# Side-chain swaps in a minibinder against a cyanobacterial glycosyl transferase domain

The target was a glycosyl transferase family 28 C-terminal domain-containing protein from Cyanophyceae.

Target sequence: MITVTLGTIPFAFNRAIDWLERLLSAGVISESVFVQHGTTDVSILAKYSFVTTTPIVETSFLMKTIGESRLIVSHAGQGLTRGLAAQGACFILVPRLSRYNEHIDDHQLWFARGVEKLGITHCTSLDNFEQAVKCPPPSFKGQIFDEPRLAEHLMQIYPR

Starting minibinder: HSEEEYEEAFKKIMDEAREQVIEFFKNIPYIDDDILEDVKKKAYIYVWDKMLEKFEDELSLALLRLMKAVLDDFEDELQDLADEHNKEQ

Predicted complex (target, then binder):
């Protein structure tokens, strides 16, 4: 099973749904898919009987579903990414981009780039997304921003 | 949550970020452009993380736009703090 999570911010993430639909229509994805989509329109997915969609779920249900999934496709939300890494999930990030009106700014992109050196994969093109779905990265287990006092984090990066 | 509660929380989180950037600057003799750019990004991400952790389901588009405008001004403030720090070196 593949799980797709877009968060609950009141911005549509149509690009992620369009990318998912393209891989479904091409037969690249032919297994059960669960989509948590917030305010994003998912009507284009209704023709796939093995795709289940819901706007919002309880955290316990989401974590159970993540544990049953071979791959998580997640927006680059910091809170959910910490949870995925803590569970040792196999996941890829698709950062929301301001140029497509997917968020107020590009902070998800900056976050995804900031964790890339830890081995966390993110996708900003359909080609990279397709390749990452076909050949997923290894599972990642670790803590991201462990006990995050901003000053302590900065001092770890720039020690004196 | 009311608008006043969001605004109070945002100001508090902004104050926390500012204090922690100042604390960090005291440990660095000179803040070069690469360090400052990274500090700006991380402070920005920190404020978003704290606000979204607390209010994600409740933040309206209007409130998100207001937060973005205030955070753009905050970026300029961090520039000024770094410039003052470097002058004292």
């Amino acid at each position: 099973m593949i799980t797709v999570t877009l968060g609950t911010i009141p911005f549509a993430f149509n690009r992620a749904i369009d990318w998912l639909e393209r891989l479904l229509s091409a037969g690249v994805i032919s297994e059960s898919v669960f989509v948590q989509h917030g305010t994003t329109d998912v009507s284009i997915l209704a023709k796939y009987s093995f795709v289940t969609t819901t706007p919002i779920v309880e955290t316990s249900f989401l974590m159970k579903t993540i544990g049953e999934s071979r791959l998580i496709v997640s927006h680059a939300g910091q809170g959910l990414t910490r949870g995925l890494a803590a569970q040792g999930a196999c996941f890829i990030l698709v950062p929301r981009l301001s140029r497509y009106n997917e968020h107020i700014d590009d902070h998800q992109l900056w976050f995804a780039r900031g964790v890339e050196k830890l081995g966390i994969t993110h996708c900003t093109s359909l080609d990279n997304f397709e390749q990452a779905v076909k050949c997923p990265p290894p599972s990642f287990k670790g803590q991201i921003f462990d006990e995050p006092r901003l000053a302590e984090h900065l001092m770890q990066i720039y020690p004196r | 949550h009311s608008e006043e509660e969001y605004e109070e929380a945002f100001k508090k989180i902004m104050d926390e970020a500012r204090e922690q950037v100042i604390e960090f600057f005291k440990n660095i003799p000179y803040i070069d452009d690469d360090i400052l750019e990274d500090v700006k990004k991380k402070a920005y991400i920190y404020v978003w993380d704290k606000m979204l952790e607390k209010f994600e389901d409740e933040l309206s588009l209007a409130l998100l736009r207001l937060m973005k405008a205030v955070l753009d001004d905050f970026e300029d403030e961090l520039q000024d703090l770094a410039d003052e720090h470097n002058k004292e070196q």

Nothing was measured in the lab, so every structure and outcome below is a computed prediction.

## 1. Variant E56I

With E56I, predicted binding got worse than in the parent, meaning the best design so far, here the starting one. E56, in a binder loop, had hydrogen bonded to the target's T8, including its backbone. Isoleucine has no polar side-chain atoms and only grazed T8, so this spot probably suited a polar residue better. The swap was dropped.

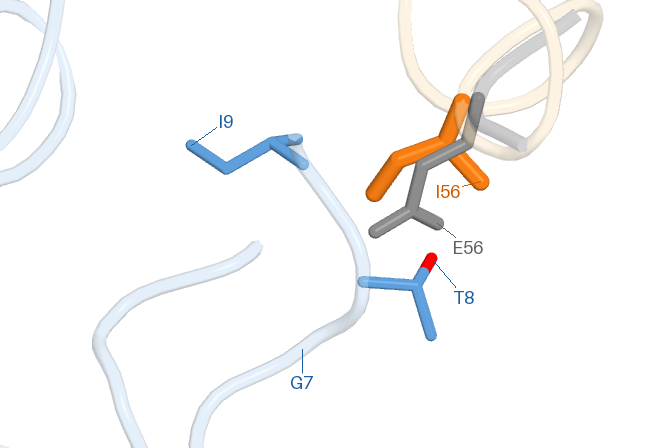
E56I beside target G7, T8 and I9, with the old side chain gray, the new one orange and target residues blue. The close-ups each come from a single predicted structure, whose polar contacts are dashed; the discussion ignores those that don't recur across predictions.

## 2. Variant D38N/E56I

The predicted effect of D38N/E56I was strongly unfavorable. In the parent, D38 on binder helix 2 lay against the target's Y158 and hydrogen bonded to it. The variant could not be placed reliably on the target, so its contacts were unknown. E56I alone had cost less, which suggested that removing the charge of D38 added to the damage, though D38N was never tried alone. Neither swap was kept.

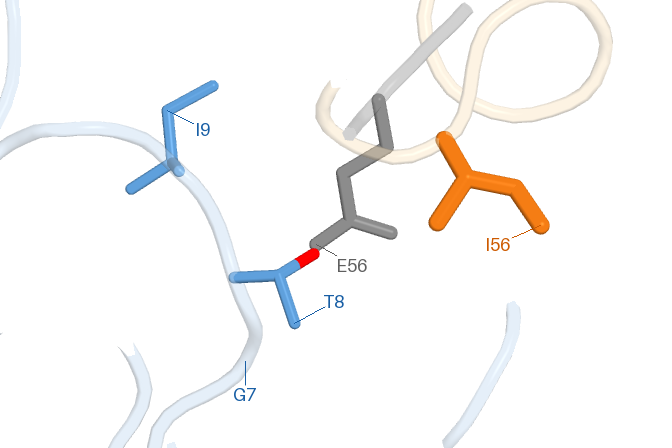
E56I near target G7, T8 and I9, with the variant laid onto the parent's pose.

## 3. Variant Y46A/W48L

Variant Y46A/W48L had a predicted affinity similar to the parent's. Both positions lie on binder helix 2. Y46 had rested on the target's L150, which alanine hardly reached. L48 still met target I104 and H107, but lacked the hydrogen bond from tryptophan to D105. Elsewhere, binder E53 gained a salt bridge with target R82, perhaps offsetting these losses. The separate effects of the swaps could not be told apart, and the parent stayed.

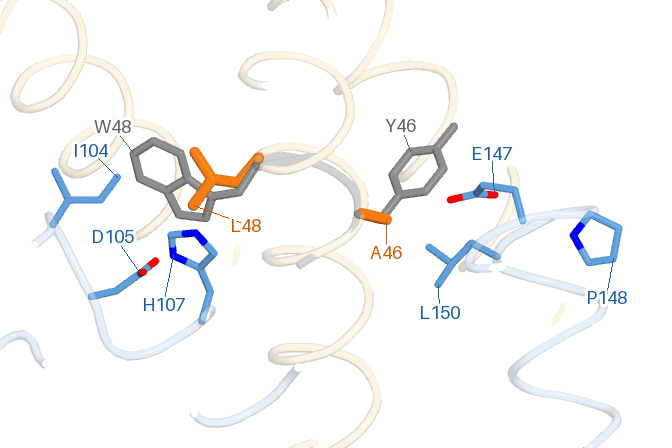
Y46A/W48L among target I104, D105, H107 and L150.

## 4. Variant E23D

E23D undermined the modelled interaction. On binder helix 1, E23 had formed a salt bridge with the target's R149 and leaned on A151 and M155. Aspartate has the same charge but is one methylene shorter, and it made no consistent contact with the target. Reach evidently mattered as well as charge, and E23 was retained.

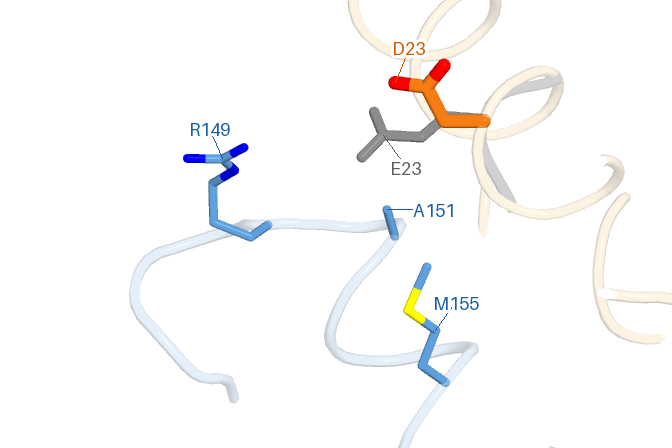
E23D with target R149, A151 and M155.

## 5. Variant I45Y

When it came to I45Y, binding was predicted to weaken. I45, midway along binder helix 2, had nestled against target Q78, W110 and F111. Tyrosine touched Q78 and W110 but not F111. Binder K41 also came away from W110, and E56 lost its bond to the backbone of target T8. The long, flat ring probably fitted this aromatic patch less well than a compact branched chain. Isoleucine stayed.

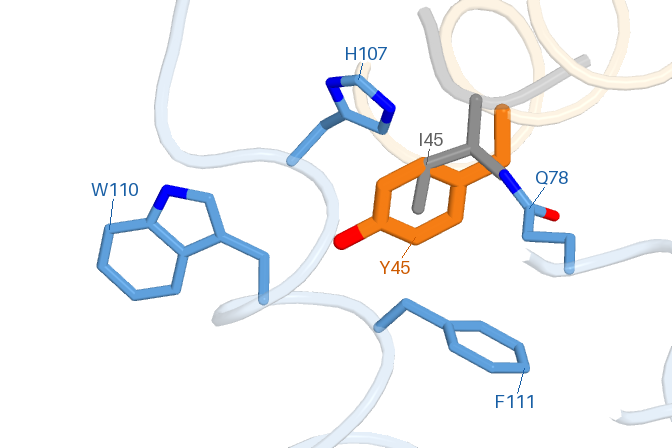
I45Y against target Q78, W110 and F111.

## 6. Variant F24L

The computed effect of F24L on binding was very unfavorable. F24, on binder helix 1, had covered L154, M155 and Y158 near the target's C-terminus. The leucine variant gave no trustworthy bound arrangement, so there were no new contacts to inspect. Leucine is hydrophobic too, which suggested that the patch needed the size or shape of the ring. The swap was discarded.

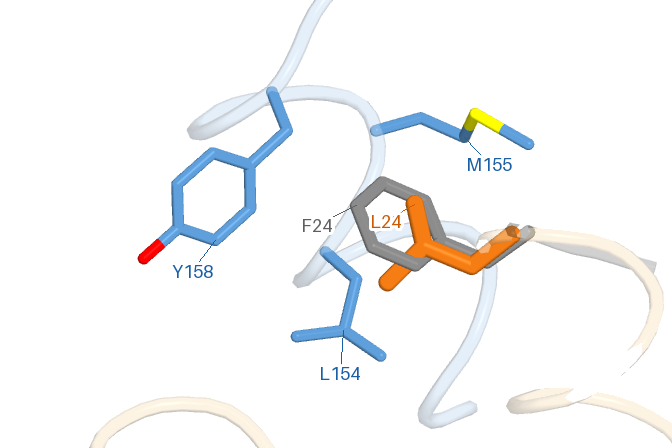
F24L facing target L154, M155 and Y158.

## 7. Variant F24M

For F24M, predicted affinity was lower than the parent's. Methionine held on to the target's L154 but missed M155 and Y158, and the binder shifted. Its E23 slipped off target A151 and M155, and its E56 lost the backbone bond to T8. Flexible methionine cost less than leucine, but neither seemed able to replace the broad aromatic face. F24 remained.

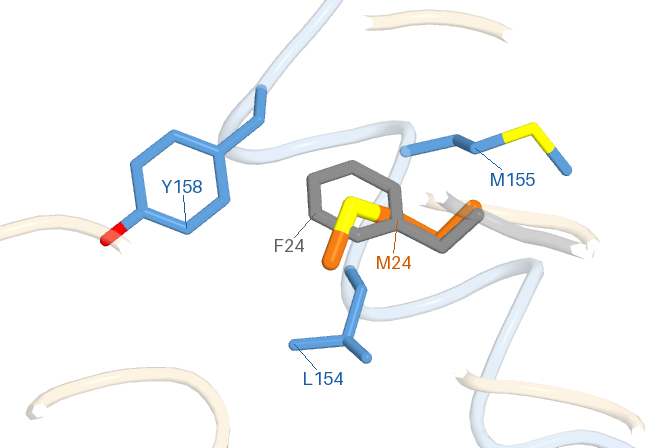
F24M next to target L154, M155 and Y158.

## 8. Variant L52E

L52E reinforced the predicted interaction. L52, on binder helix 2, had only brushed the target's I9 and H107, and glutamate was just as loosely engaged with Q78, H103 and H107. Elsewhere, binder I45 picked up target F145, while E56 lost its bond to the T8 backbone. These contacts did not clearly explain the gain, although a charged residue may have been more at home beside polar neighbors. The variant became the parent.

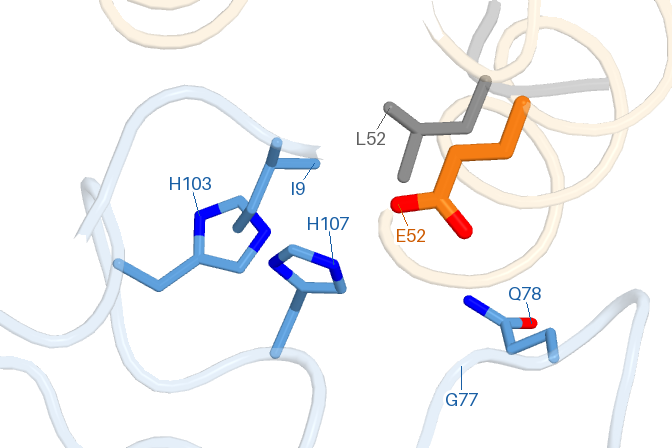
L52E near target I9, Q78, H103 and H107.

## 9. Variant Q20E/P29D

With Q20E/P29D, predicted binding got better. Q20, on binder helix 1, had lain across target R149, L150 and A151, hydrogen bonding to the backbones of L150 and A151. Glutamate preserved the packing and the A151 bond, gave up the L150 bond, and added a salt bridge with R149. In the following binder loop, P29 had scarcely met the target's R160, whereas aspartate formed a salt bridge with it.

Each swap put a negative charge beside an arginine, a plausible source of the gain, but neither could be credited alone. Both joined L52E in the new parent.

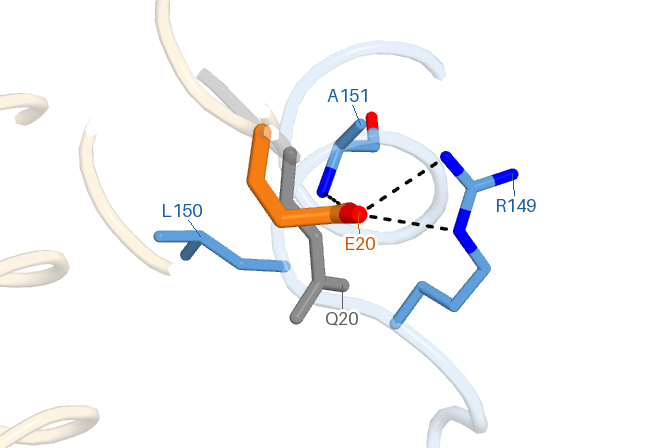
Q20E alongside target R149, L150 and A151.

## 10. Variant W48L

The modelled effect of W48L alone was unfavorable. In this parent, W48 spread over target H103, I104 and H107 and hydrogen bonded to D105 and H107. Leucine, smaller and without the indole NH, kept only its packing against H107. The contacts of nearby binder residues changed too: Y44 engaged target D105 and H107, and K42 traded L154 and I157 for F145.

The same swap had been tolerated in variant 3, but alongside Y46A and in a parent where W48 was less extensively engaged. Its cost apparently depended on context. Tryptophan was kept.

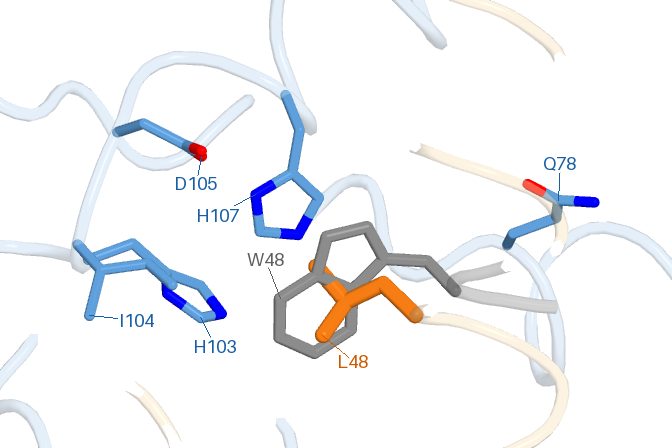
W48L beside target H103, I104, D105 and H107.

## 11. Variant D49N

Variant D49N had a far lower predicted affinity than the parent. D49, on binder helix 2, had touched the target's Q78 and formed a salt bridge with R82. Asparagine, similar in size but neutral, retained only the Q78 contact. Binder K42 also left target L154, and the hydrogen bonds from the I45 backbone to Q78 and from W48 to D105 disappeared. New contacts around target I104 and D105 did not compensate. The charge pair probably helped seat the whole helix, and D49 stayed.

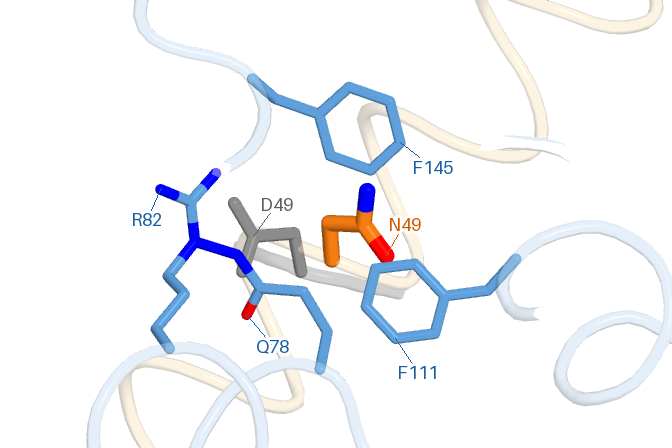
D49N with target Q78 and R82.

## 12. Variant E20Y

E20Y severely undermined the computed interaction. Tyrosine still lay on target R149, L150 and A151, but its backbone hydrogen bond went to P148 instead of A151, and the salt bridge with R149 was gone. Farther away, binder W48 lost its bond to target H107, while Y44 and K68 gained contacts with D105. Neutral glutamine had served here in earlier parents, so the ring's bulk may have mattered along with the lost charge. The swap was rejected.

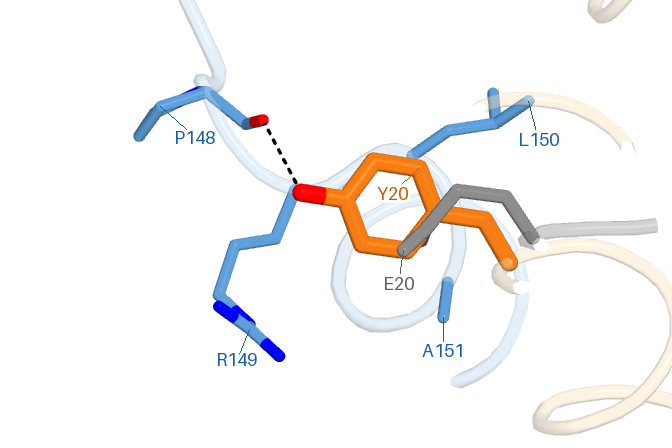
E20Y by target P148, R149, L150 and A151.

## 13. Variant K42T

As for K42T, predicted binding got much worse. K42, on binder helix 2, had stretched along target H153, L154 and I157, a reminder that much of lysine is hydrocarbon. Threonine kept H153 and L154 and touched L150, but lost I157. Target H107 also exchanged its hydrogen bond with binder W48 for one with E52. A short, β-branched residue probably covered this surface poorly, and it is less favorable in a helix. The parent was unchanged.

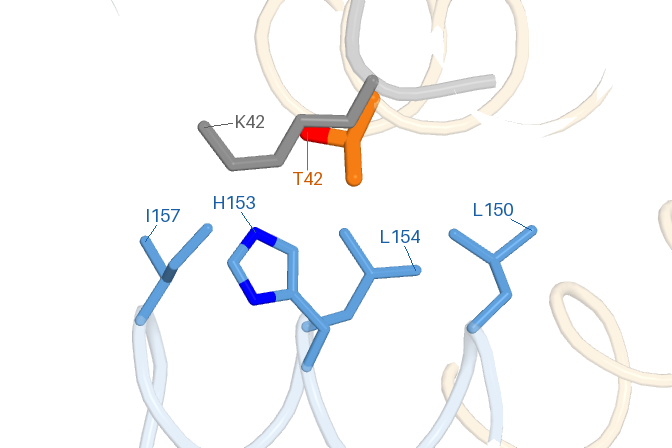
K42T against target L150, H153, L154 and I157.

## 14. Variant Y44R

The predicted effect of Y44R was favorable. Y44, on binder helix 2, had hydrogen bonded to the target's D105 in the starting design, but in this parent it only rested on W110. Arginine formed a salt bridge with D105 and lay against H107. Its long chain and positive tip likely made a better partner for the aspartate than a hydroxyl had. Y44R was carried forward with L52E and Q20E/P29D.

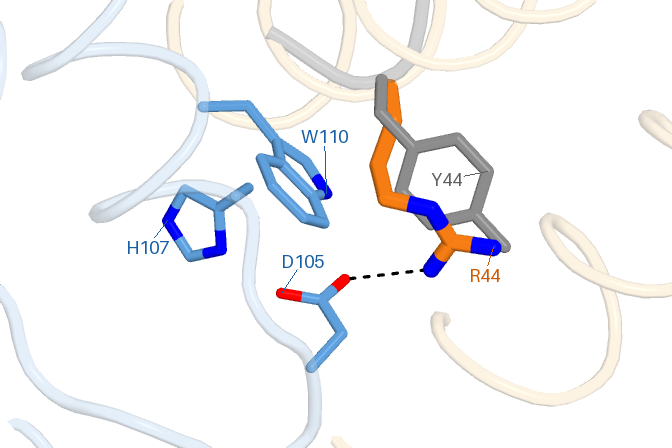
Y44R among target D105, H107 and W110.

## 15. Variant K42E

Predicted affinity for K42E was lower than for the parent. Glutamate preserved the packing on target H153, L154 and I157 and even added a hydrogen bond to H153, so the contacts did not explain the loss. Lysine's positive charge or greater length may have mattered, since threonine had lacked both as well. K42 was retained.

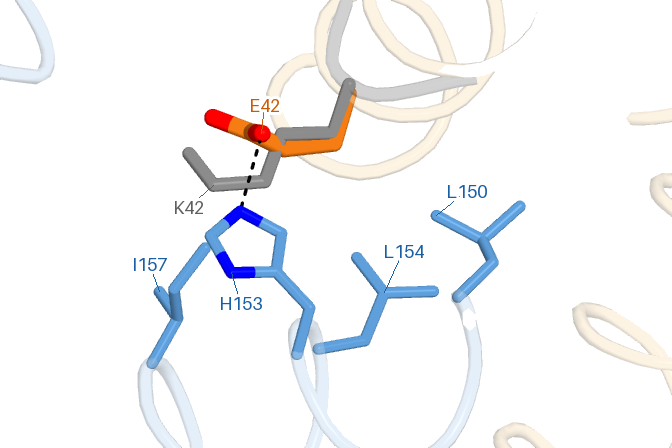
K42E along target H153, L154 and I157.

## What this target wants from a binder

The best design carried Q20E/P29D/Y44R/L52E and was predicted to bind far better than the starting one, with a confidently modelled interface.

Final minibinder: HSEEEYEEAFKKIMDEAREEVIEFFKNIDYIDDDILEDVKKKARIYVWDKMEEKFEDELSLALLRLMKAVLDDFEDELQDLADEHNKEQ

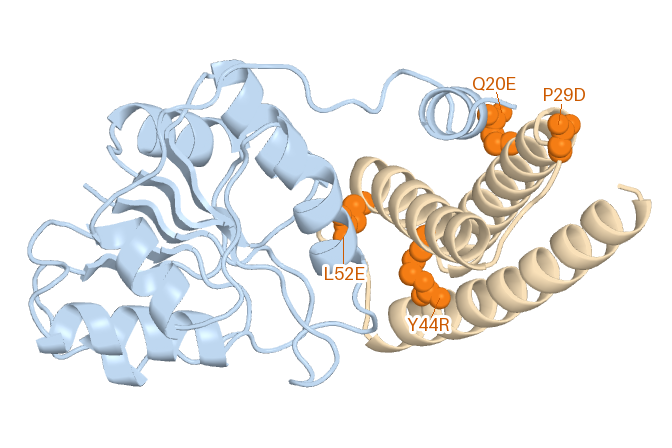
The whole final complex, with the target pale blue, the binder pale orange and the side chains that differ from the start as orange spheres.

The predictions favored opposite charges with enough reach to pair. Acidic binder residues faced the target's arginines: E20 and E23 at R149, D29 at R160, and D49 at R82, although E20 and D29 were only introduced together. Binder R44 supplied a positive partner for target D105.

They also favored particular shapes for packing: aromatic F24 on target L154, M155 and Y158, compact I45 on W110 and F111, long K42 along H153, L154 and I157, and W48 over the stretch from H103 to H107. At the binder's margins, glutamate was preferred to leucine at 52 and to isoleucine at 56, and D38 seemed worth keeping beside target Y158. Binder D57, L61 and L64 met the target's T8 to F11 loop, but were never varied.

The changes to avoid, by these predictions, were neutralizing D49, shortening E23, replacing the ring of F24 or the lysine at 42, shrinking W48 on its own, and putting a bulky tyrosine at 20 or 45. Even conservative swaps proved costly in the models when a position appeared to depend on charge, length or shape.